# Tuning a nanobody against MntR, one mutant at a time

The target is the transcriptional regulator MntR.

Target sequence: MDRLGQSLEDYLEAIYLISKERKVVRITEIADRLGVKKPSVVAAVKKLKDLGLVEQERYGYIELTDEGKVVAHEIYSRHLTLFRFFRDVLGVDARVANQDACMMEHYLSEETLTKLKRFVERLLEGGE

Starting nanobody, numbered sequentially rather than by an antibody scheme: EVQLVESGGGQVETGGSLRLSCQASGSISDLYFVAWFRQRPGKEREFVATILSANGRTTYGSSVKGRFTISRDNAKSTVYLQMNSLKPEDTAVYYCYAFGPYGESWGQGTQVTVSS

This is the structural model for those sequences.
């Protein structure tokens, strides 16, 4: 259902990642990152605004609200945990690891992801 | 996909109170947030209240702030909307909404009618 198109999670995560690298987030950057057309991004941003997760500035720049940052961090943390496990622990190619992380992050329980995160952190930080 | 079932709607006089319930088919602690929306006659669906799963932070629409309270009971997988000091303008269909790793879910809605 949501997996046939860009999910609300994908949009929120894209906004989050762009905001970490740049001072402003634009519709065009979201569209380019997700490989979707601008009208789709406009519709998704409107939905995110209605949910109180983003705001839109005078020039159409997009900013995460405090609530939006919390949700986006939760989404990204799930992805990052799987990505680091696949790439850094199992040695999977980065492109494949990212794709597999995106595919799996919606299906794992919070318990499994929490324990996986701690495991990955011990392995990668313990080598310091 | 989580399923949501609202209950607790009905008719109440101005100044009265109602408590809506939204029961989820799965654990609400696994969601990103649960929210209430409403659709008043002739209007678009509008935001009422949100509760974040991660830290329990609540957010309210300006027209209901101070009168409505969203809360949760994780053990019962239920989110509540306590509606006090009800006004005729609060008459609407109230929808439960959840967003989480499994996508979005909407309930079918429960009617609230506030009479003069």
């Amino acid at each position: 259902m949501d997996r046939l198109g860009q999910s609300l999670e994908d949009y929120l995560e894209a906004i989050y990642l762009i905001s970490k690298e740049r001072k402003v987030v634009r519709i065009t950057e979201i569209a380019d990152r997700l490989g979707v057309k601008k009208p789709s991004v406009v519709a998704a941003v409107k939905k995110l605004k209605d949910l109180g997760l983003v705001e839109q500035e005078r020039y159409g720049y997009i900013e995460l609200t405090d609530e939006g940052k919390v949700v986006a961090h939760e989404i990204y943390s799930r992805h990052l945990t799987l990505f680091r496990f696949f790439r850094d622990v199992l040695g999977v190619d980065a492109r494949v690891a990212n794709q597999d992380a995106c595919m799996m992050e919606h299906y794992l329980s919070e318990e499994t992801l929490t324990k996986l995160k701690r495991f990955v952190e011990r392995l990668l930080e313990g080598g310091e | 996909e989580v399923q949501l079932v609202e209950s607790g709607g009905g008719q109440v006089e101005t100044g009265g109170s109602l408590r809506l319930s939204c029961q989820a088919s799965g654990s609400i602690s696994d969601l990103y947030f649960v929210a209430w929306f409403r659709q008043r006659p002739g209007k678009e669906r509008e935001f009422v209240a949100t509760i974040l799963s991660a830290n329990g932070r609540t957010t309210y629409g300006s027209s209901v702030k101070g009168r409505f309270t969203i809360s949760r009971d994780n053990a019962k997988s239920t989110v509540y909307l306590q509606m006090n000091s009800l006004k005729p303008e609060d008459t609407a269909v109230y929808y439960c909404y959840a967003f989480g790793p499994y996508g979005e879910s909407w309930g079918q809605g429960t009617q609230v009618t506030v009479s003069s």

Every structure and binding effect here comes from computation, not from experiment.

## 1. Would the Tyr102→Arg mutant bind MntR better or worse than the starting design?

Better, by prediction. The starting nanobody has no reliable modelled placement, while this one settles with Arg102, in its CDR3 loop, against the target's Tyr107. A long, flexible arginine may suit this target loop, though there are no earlier contacts to compare. The mutant becomes the running best.

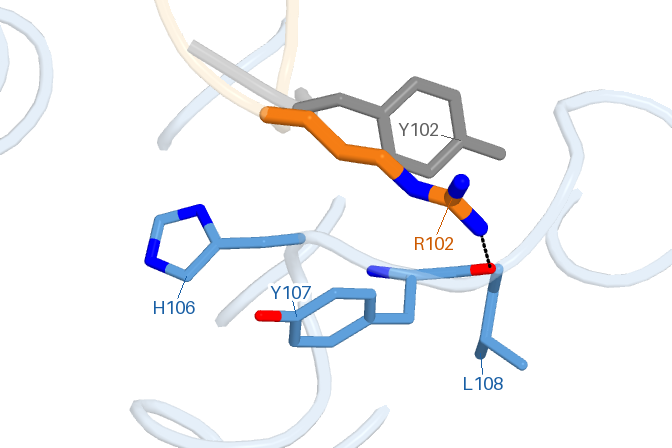
Tyr102→Arg near the target's His106, Tyr107 and Leu108, with the old side chain gray, the new one orange and target residues blue. Throughout, dashed lines are the polar contacts of just the one model drawn; the text counts only contacts that most of the models share.

## 2. Phe33→Ser with Tyr97→Arg: good idea or bad idea for binding?

Bad idea; predicted binding drops sharply. In the running best, Phe33 of CDR1 covers the target's Leu53 and Val71, and Tyr97 of CDR3 rests on its Leu51. The mutant has no dependable pose. Both substitutions take an aromatic ring away from hydrophobic partners, so either could be responsible.

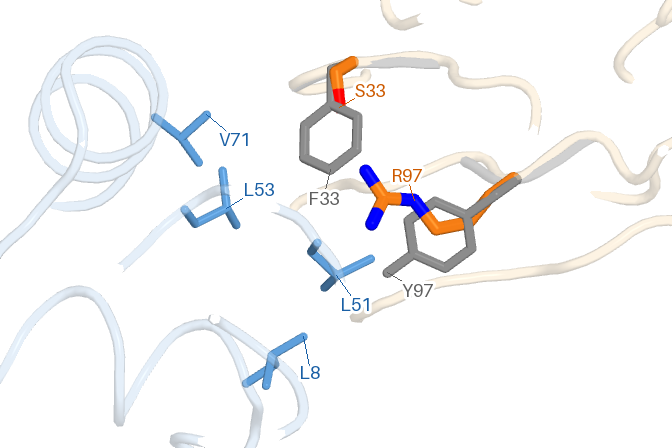
Phe33→Ser and Tyr97→Arg, overlaid on the earlier pose, with the target's Leu8, Leu51, Leu53 and Val71.

## 3. Does the Tyr32→Trp mutant bind more tightly than the running best?

No; modelled binding is far weaker. Tyr32 in CDR1 hydrogen-bonds to the target's Glu9 and nestles among its Val71, Glu74 and Ile75. With tryptophan, the placement becomes uncertain. The larger ring lacks the hydroxyl and probably fits this space poorly.

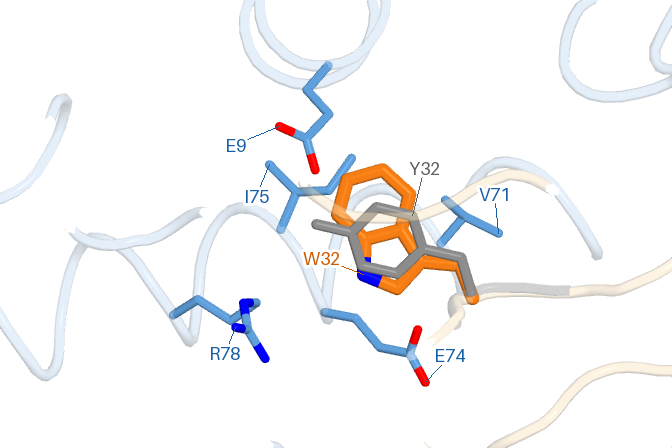
Tyr32→Trp, overlaid on the earlier pose, with the target's Glu9, Val71, Glu74, Ile75 and Arg78.

## 4. Would Phe99→Tyr bind better or worse than the running best?

Worse, the prediction says. Phe99 in CDR3 lies against the target's Leu8, Glu9, Leu53 and Val71, and the tyrosine version finds no convincing pose. The only addition is a hydroxyl, which may be hard to accommodate in such a largely hydrophobic spot.

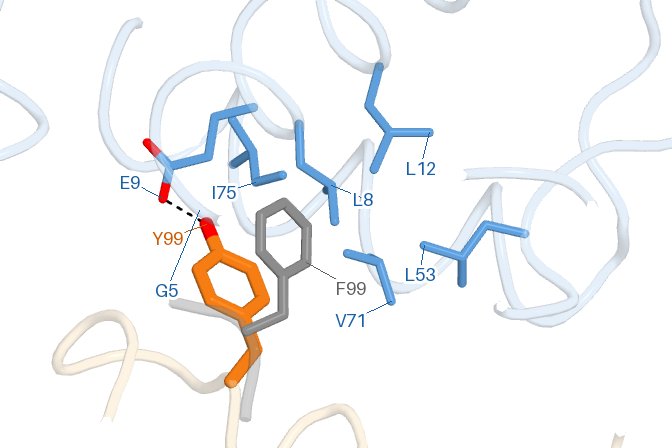
Phe99→Tyr among the target's Leu8, Glu9, Leu12, Leu53, Val71 and Ile75.

## 5. Is Arg57→Tyr with Pro101→Asn a good idea for binding?

A bad one, with a steep fall in predicted affinity. Arg57 in CDR2 only grazes the target's Asp66 and Glu67. Pro101 in CDR3 leans on the target's Arg78 and His106, and its backbone hydrogen-bonds to the latter. The mutant cannot be placed reliably. Losing a positive charge near acids could matter, as could losing proline's rigidity.

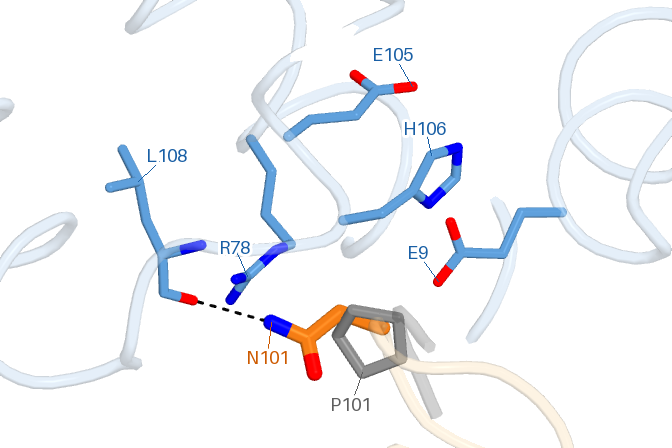
Pro101→Asn near the target's Glu9, Arg78, Glu105, His106 and Leu108.

## 6. Does Ala54→Leu bind the target more tightly than the running best?

No, it is predicted to bind more weakly. Ala54 in CDR2 sits against the target's Glu74, and with leucine the pose is no longer trustworthy. A bulky hydrophobic group may be an awkward neighbor for that acid.

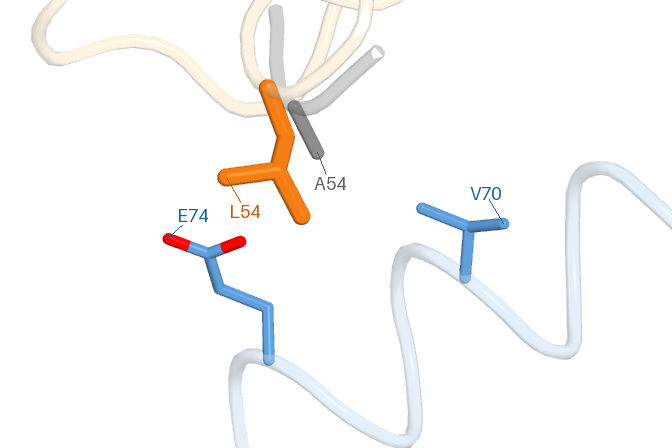
Ala54→Leu beside the target's Val70 and Glu74.

## 7. Would Phe33→Leu with Leu52→Tyr bind better or worse than the running best?

Far better, as computed. Position 33 shifts from the target's Leu53 and Val71 to its Leu51 and Leu53. In CDR2, Leu52 touched the target's Glu67 and Val70, whereas Tyr52 meets Leu53 and Glu67 and hydrogen-bonds to the backbone of Leu51.

The binder's framework Phe47 also gains contact with the target's Asp50. Meanwhile, binder Asp30 and Thr59 lose hydrogen bonds to target Glu110 and Glu67, respectively, and Pro101 no longer leans on target His106. A snugger grip around the target's two leucines plausibly outweighs those losses, though this mutant cannot divide the credit. Both substitutions join Arg102 in the running best.

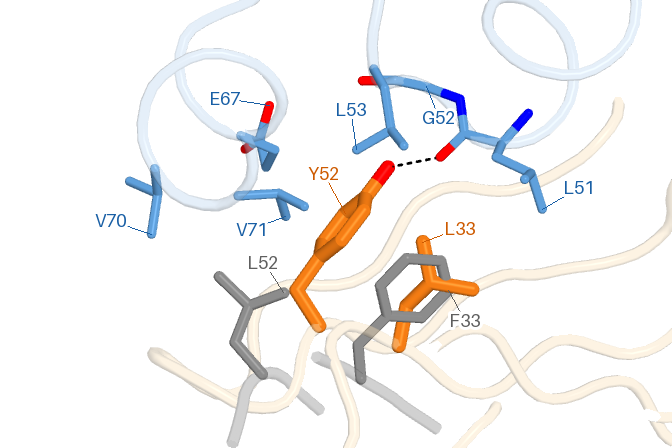
Phe33→Leu and Leu52→Tyr with the target's Leu51, Gly52, Leu53, Glu67, Val70 and Val71.

## 8. How about Tyr97→Arg alone: good or bad for binding?

Bad; computed affinity plunges. Arginine still touches the target's Leu51, as tyrosine did, and the binder's Phe99 now reaches it too. But binder Phe47 loses the target's Asp50. A flexible, charged side chain is probably a poor replacement for a broad ring over leucine.

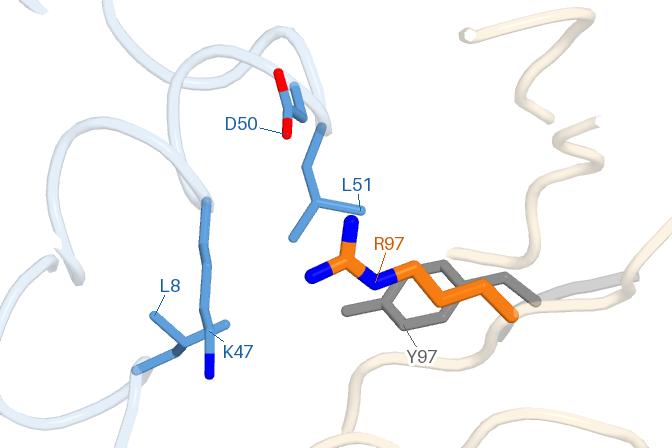
Tyr97→Arg near the target's Leu8, Lys47, Asp50 and Leu51.

## 9. Does Tyr52→Val with Gly100→Asn bind more tightly than the running best?

No; the expected binding is weaker. Val52 keeps only the target's Glu67, giving up Leu53 and the hydrogen bond to Leu51. Position 100 in CDR3 just brushes the target's Glu9 either way. Binder Arg57 gains a salt bridge to target Asp66 and contact with Glu67, and Phe99 reaches target Val71, but these apparently fall short. Tyrosine's loss is the likelier cause, though it is not isolated here.

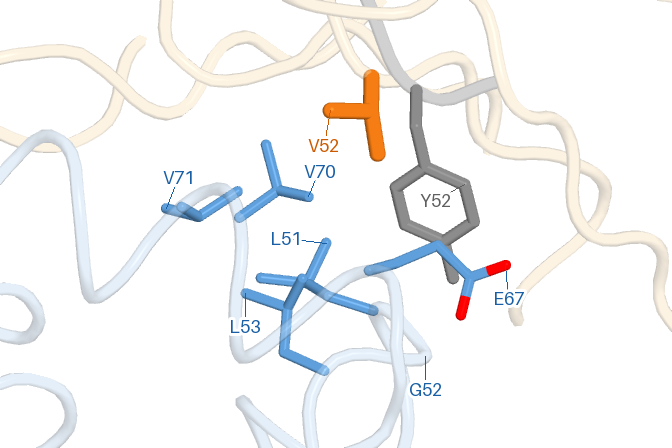
Tyr52→Val with the target's Leu51, Gly52, Leu53, Glu67, Val70 and Val71.

## 10. Would Ala54→Ile with Tyr97→His bind better or worse than the running best?

Worse, in the model. Ile54 presses on the target's Val70, which alanine hardly reached, and His97 keeps tyrosine's contact with the target's Leu51. These contacts do not explain the decline. Histidine's smaller, more polar ring or extra bulk at 54 could be responsible.

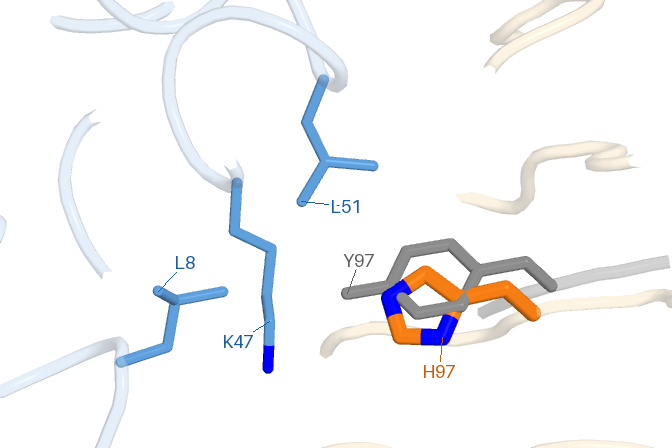
Tyr97→His near the target's Leu8, Lys47 and Leu51.

## 11. Tyr52→Leu plus Phe99→Leu: a good move for binding, or a bad one?

A bad move; predicted binding drops. Leu52 touches the target's Glu67, Val70 and Val71 but leaves Leu51 and Leu53. Leu99 keeps the target's Leu8 and loses Glu9 and Leu53. Binder Tyr32 loses its hydrogen bond to target Glu9, and Leu33 loses target Leu51. New contacts from binder Arg57 to target Glu67, and from Gly103's backbone to target Glu9, seem not to compensate for two missing rings.

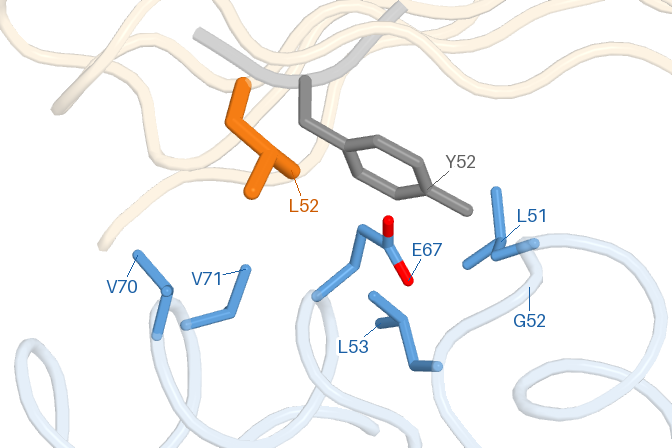
Tyr52→Leu among the target's Leu51, Gly52, Leu53, Glu67, Val70 and Val71.

## 12. Does Asp30→Ala with Thr50→Phe bind more tightly than the running best?

No, it is modelled as much weaker. Both original residues only skim the target. Ala30 in CDR1 now meets the target's Glu110, and Phe50 in CDR2 lies on its Asp50 and Leu51. However, binder Phe47 loses that same Asp50. The new ring may crowd its neighbor, although the substitution at 30 could also contribute.

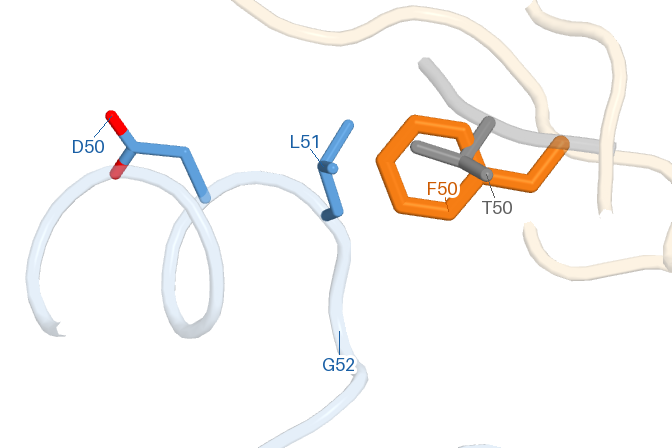
Thr50→Phe beside the target's Asp50, Leu51 and Gly52.

## 13. Would Thr50→Lys bind better or worse than the running best?

Far worse, by prediction. Where threonine made only glancing contact, lysine lies along the target's Leu51 and hydrogen-bonds to its backbone. Yet binder Phe47 again loses the target's Asp50. Two very different large side chains share this effect, suggesting that position 50 has little room.

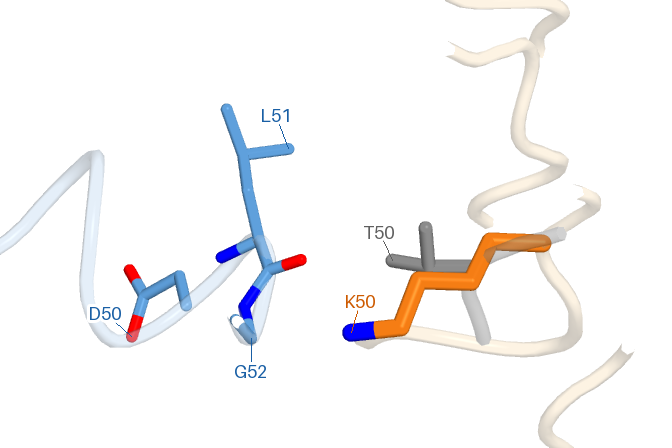
Thr50→Lys beside the target's Asp50, Leu51 and Gly52.

## 14. Is Tyr52→Leu by itself good or bad for binding?

Bad; expected affinity falls. Leucine touches the target's Glu67 and Val70, but the contact with Leu53 and the hydrogen bond to Leu51 vanish. Binder Leu33 also slips off the target's Leu51. This single reversal shows that Tyr52 contributes to the predicted gain of mutant 7, probably through both its hydroxyl and its reach.

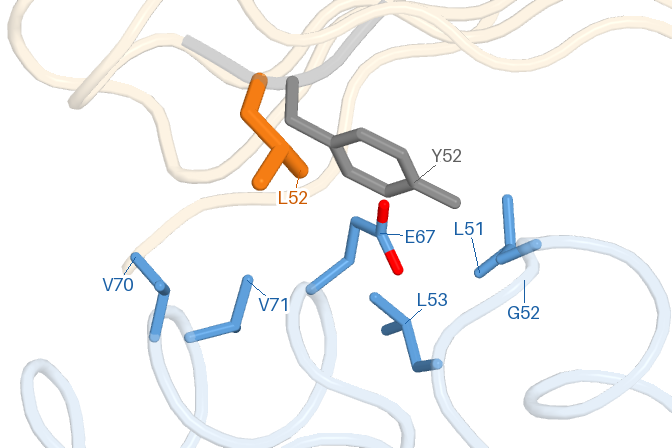
Tyr52→Leu alone, with the target's Leu51, Gly52, Leu53, Glu67, Val70 and Val71.

## 15. Does Tyr52→Leu with Arg102→Ser bind more tightly than the running best?

No; computed binding is weaker. Leu52 behaves as in the previous mutant, and Leu33 again loses the target's Leu51. Arg102 hydrogen-bonded to the target's Tyr107 backbone and, through its own backbone, to the target's Arg3. Ser102 merely grazes target His106, while binder Arg57 gains contact with target Glu67. Since Leu52 alone is already unfavorable, serine's share is unclear.

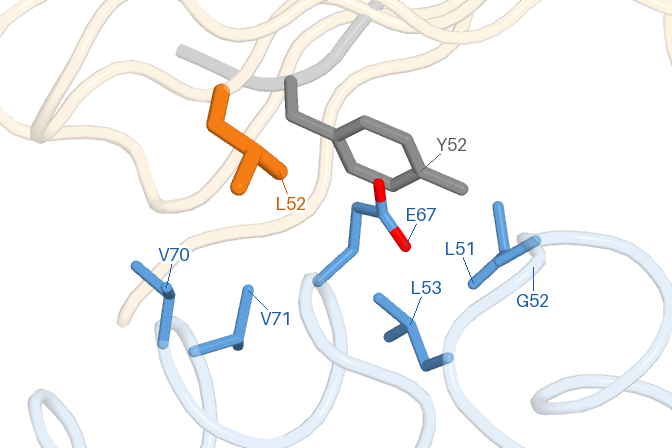
Tyr52→Leu from the double mutant, near the target's Leu51, Leu53, Glu67 and Val70.

## 16. Would Thr59→Tyr with Glu104→Phe bind better or worse than the running best?

Much worse, according to the prediction. In CDR2, Tyr59 covers the target's Leu51 and Gly52, where threonine scarcely reached Leu51. In CDR3, Glu104 touched the target's Leu8 and formed a salt bridge with its Lys47, whereas Phe104 makes no lasting contact. The lost charge pair is a plausible cause, but the substitutions are not tested separately.

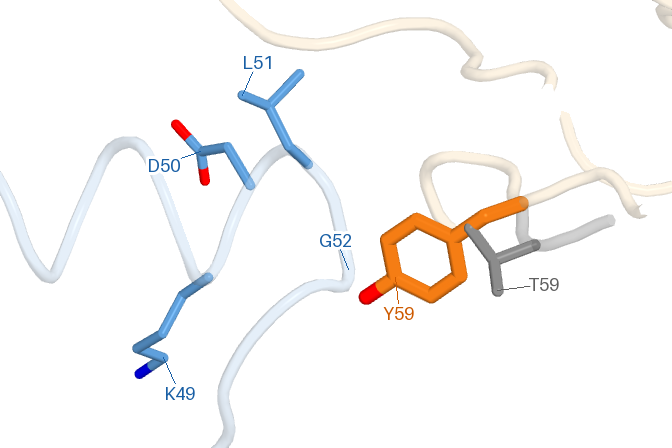
Thr59→Tyr near the target's Lys49, Asp50, Leu51 and Gly52.

## What MntR wants from a binder

The overall best is mutant 7, carrying Phe33→Leu, Leu52→Tyr and Tyr102→Arg. It has a confidently modelled interface and is predicted to bind far better than the start.

Final sequence: EVQLVESGGGQVETGGSLRLSCQASGSISDLYLVAWFRQRPGKEREFVATIYSANGRTTYGSSVKGRFTISRDNAKSTVYLQMNSLKPEDTAVYYCYAFGPRGESWGQGTQVTVSS

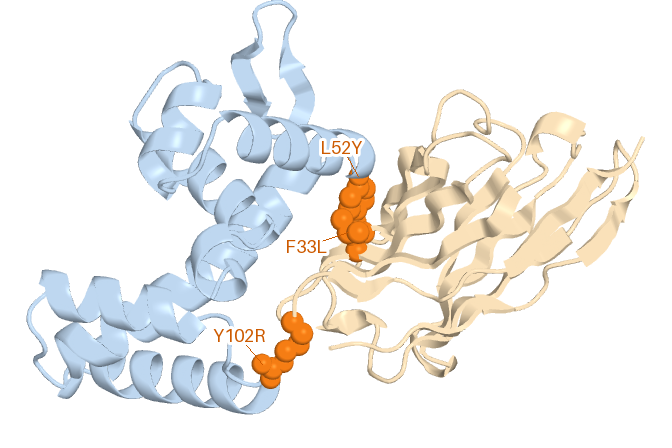
The final complex, with MntR pale blue, the nanobody pale orange and side chains that differ from the start as orange spheres.

The predictions favor hydrophobic and aromatic cover for the target's Leu8, Leu51 and Leu53, supplied by the binder's Leu33, Phe37, Tyr97 and Phe99. They favor tyrosine at binder positions 52 and 32, where a ring comes with hydrogen bonds: Tyr52 to the target's Leu51 backbone, and Tyr32 to its Glu9 and Arg78.

Around this core, arginine is preferred to tyrosine at 102, reaching the target's Tyr107 backbone. The model also pairs binder Glu104 with target Lys47, Arg57 with target Glu67, and Pro101 with target Arg78, although their individual worth is untested.

The predictions argue against bulk at binder positions 50 and 54, tryptophan at 32, tyrosine at 99 and arginine at 97. They also favor keeping binder Phe47 against the target's Asp50, since every mutant seen to give up that contact fares far worse. An added contact counts for little here if it disturbs the fit of its neighbors.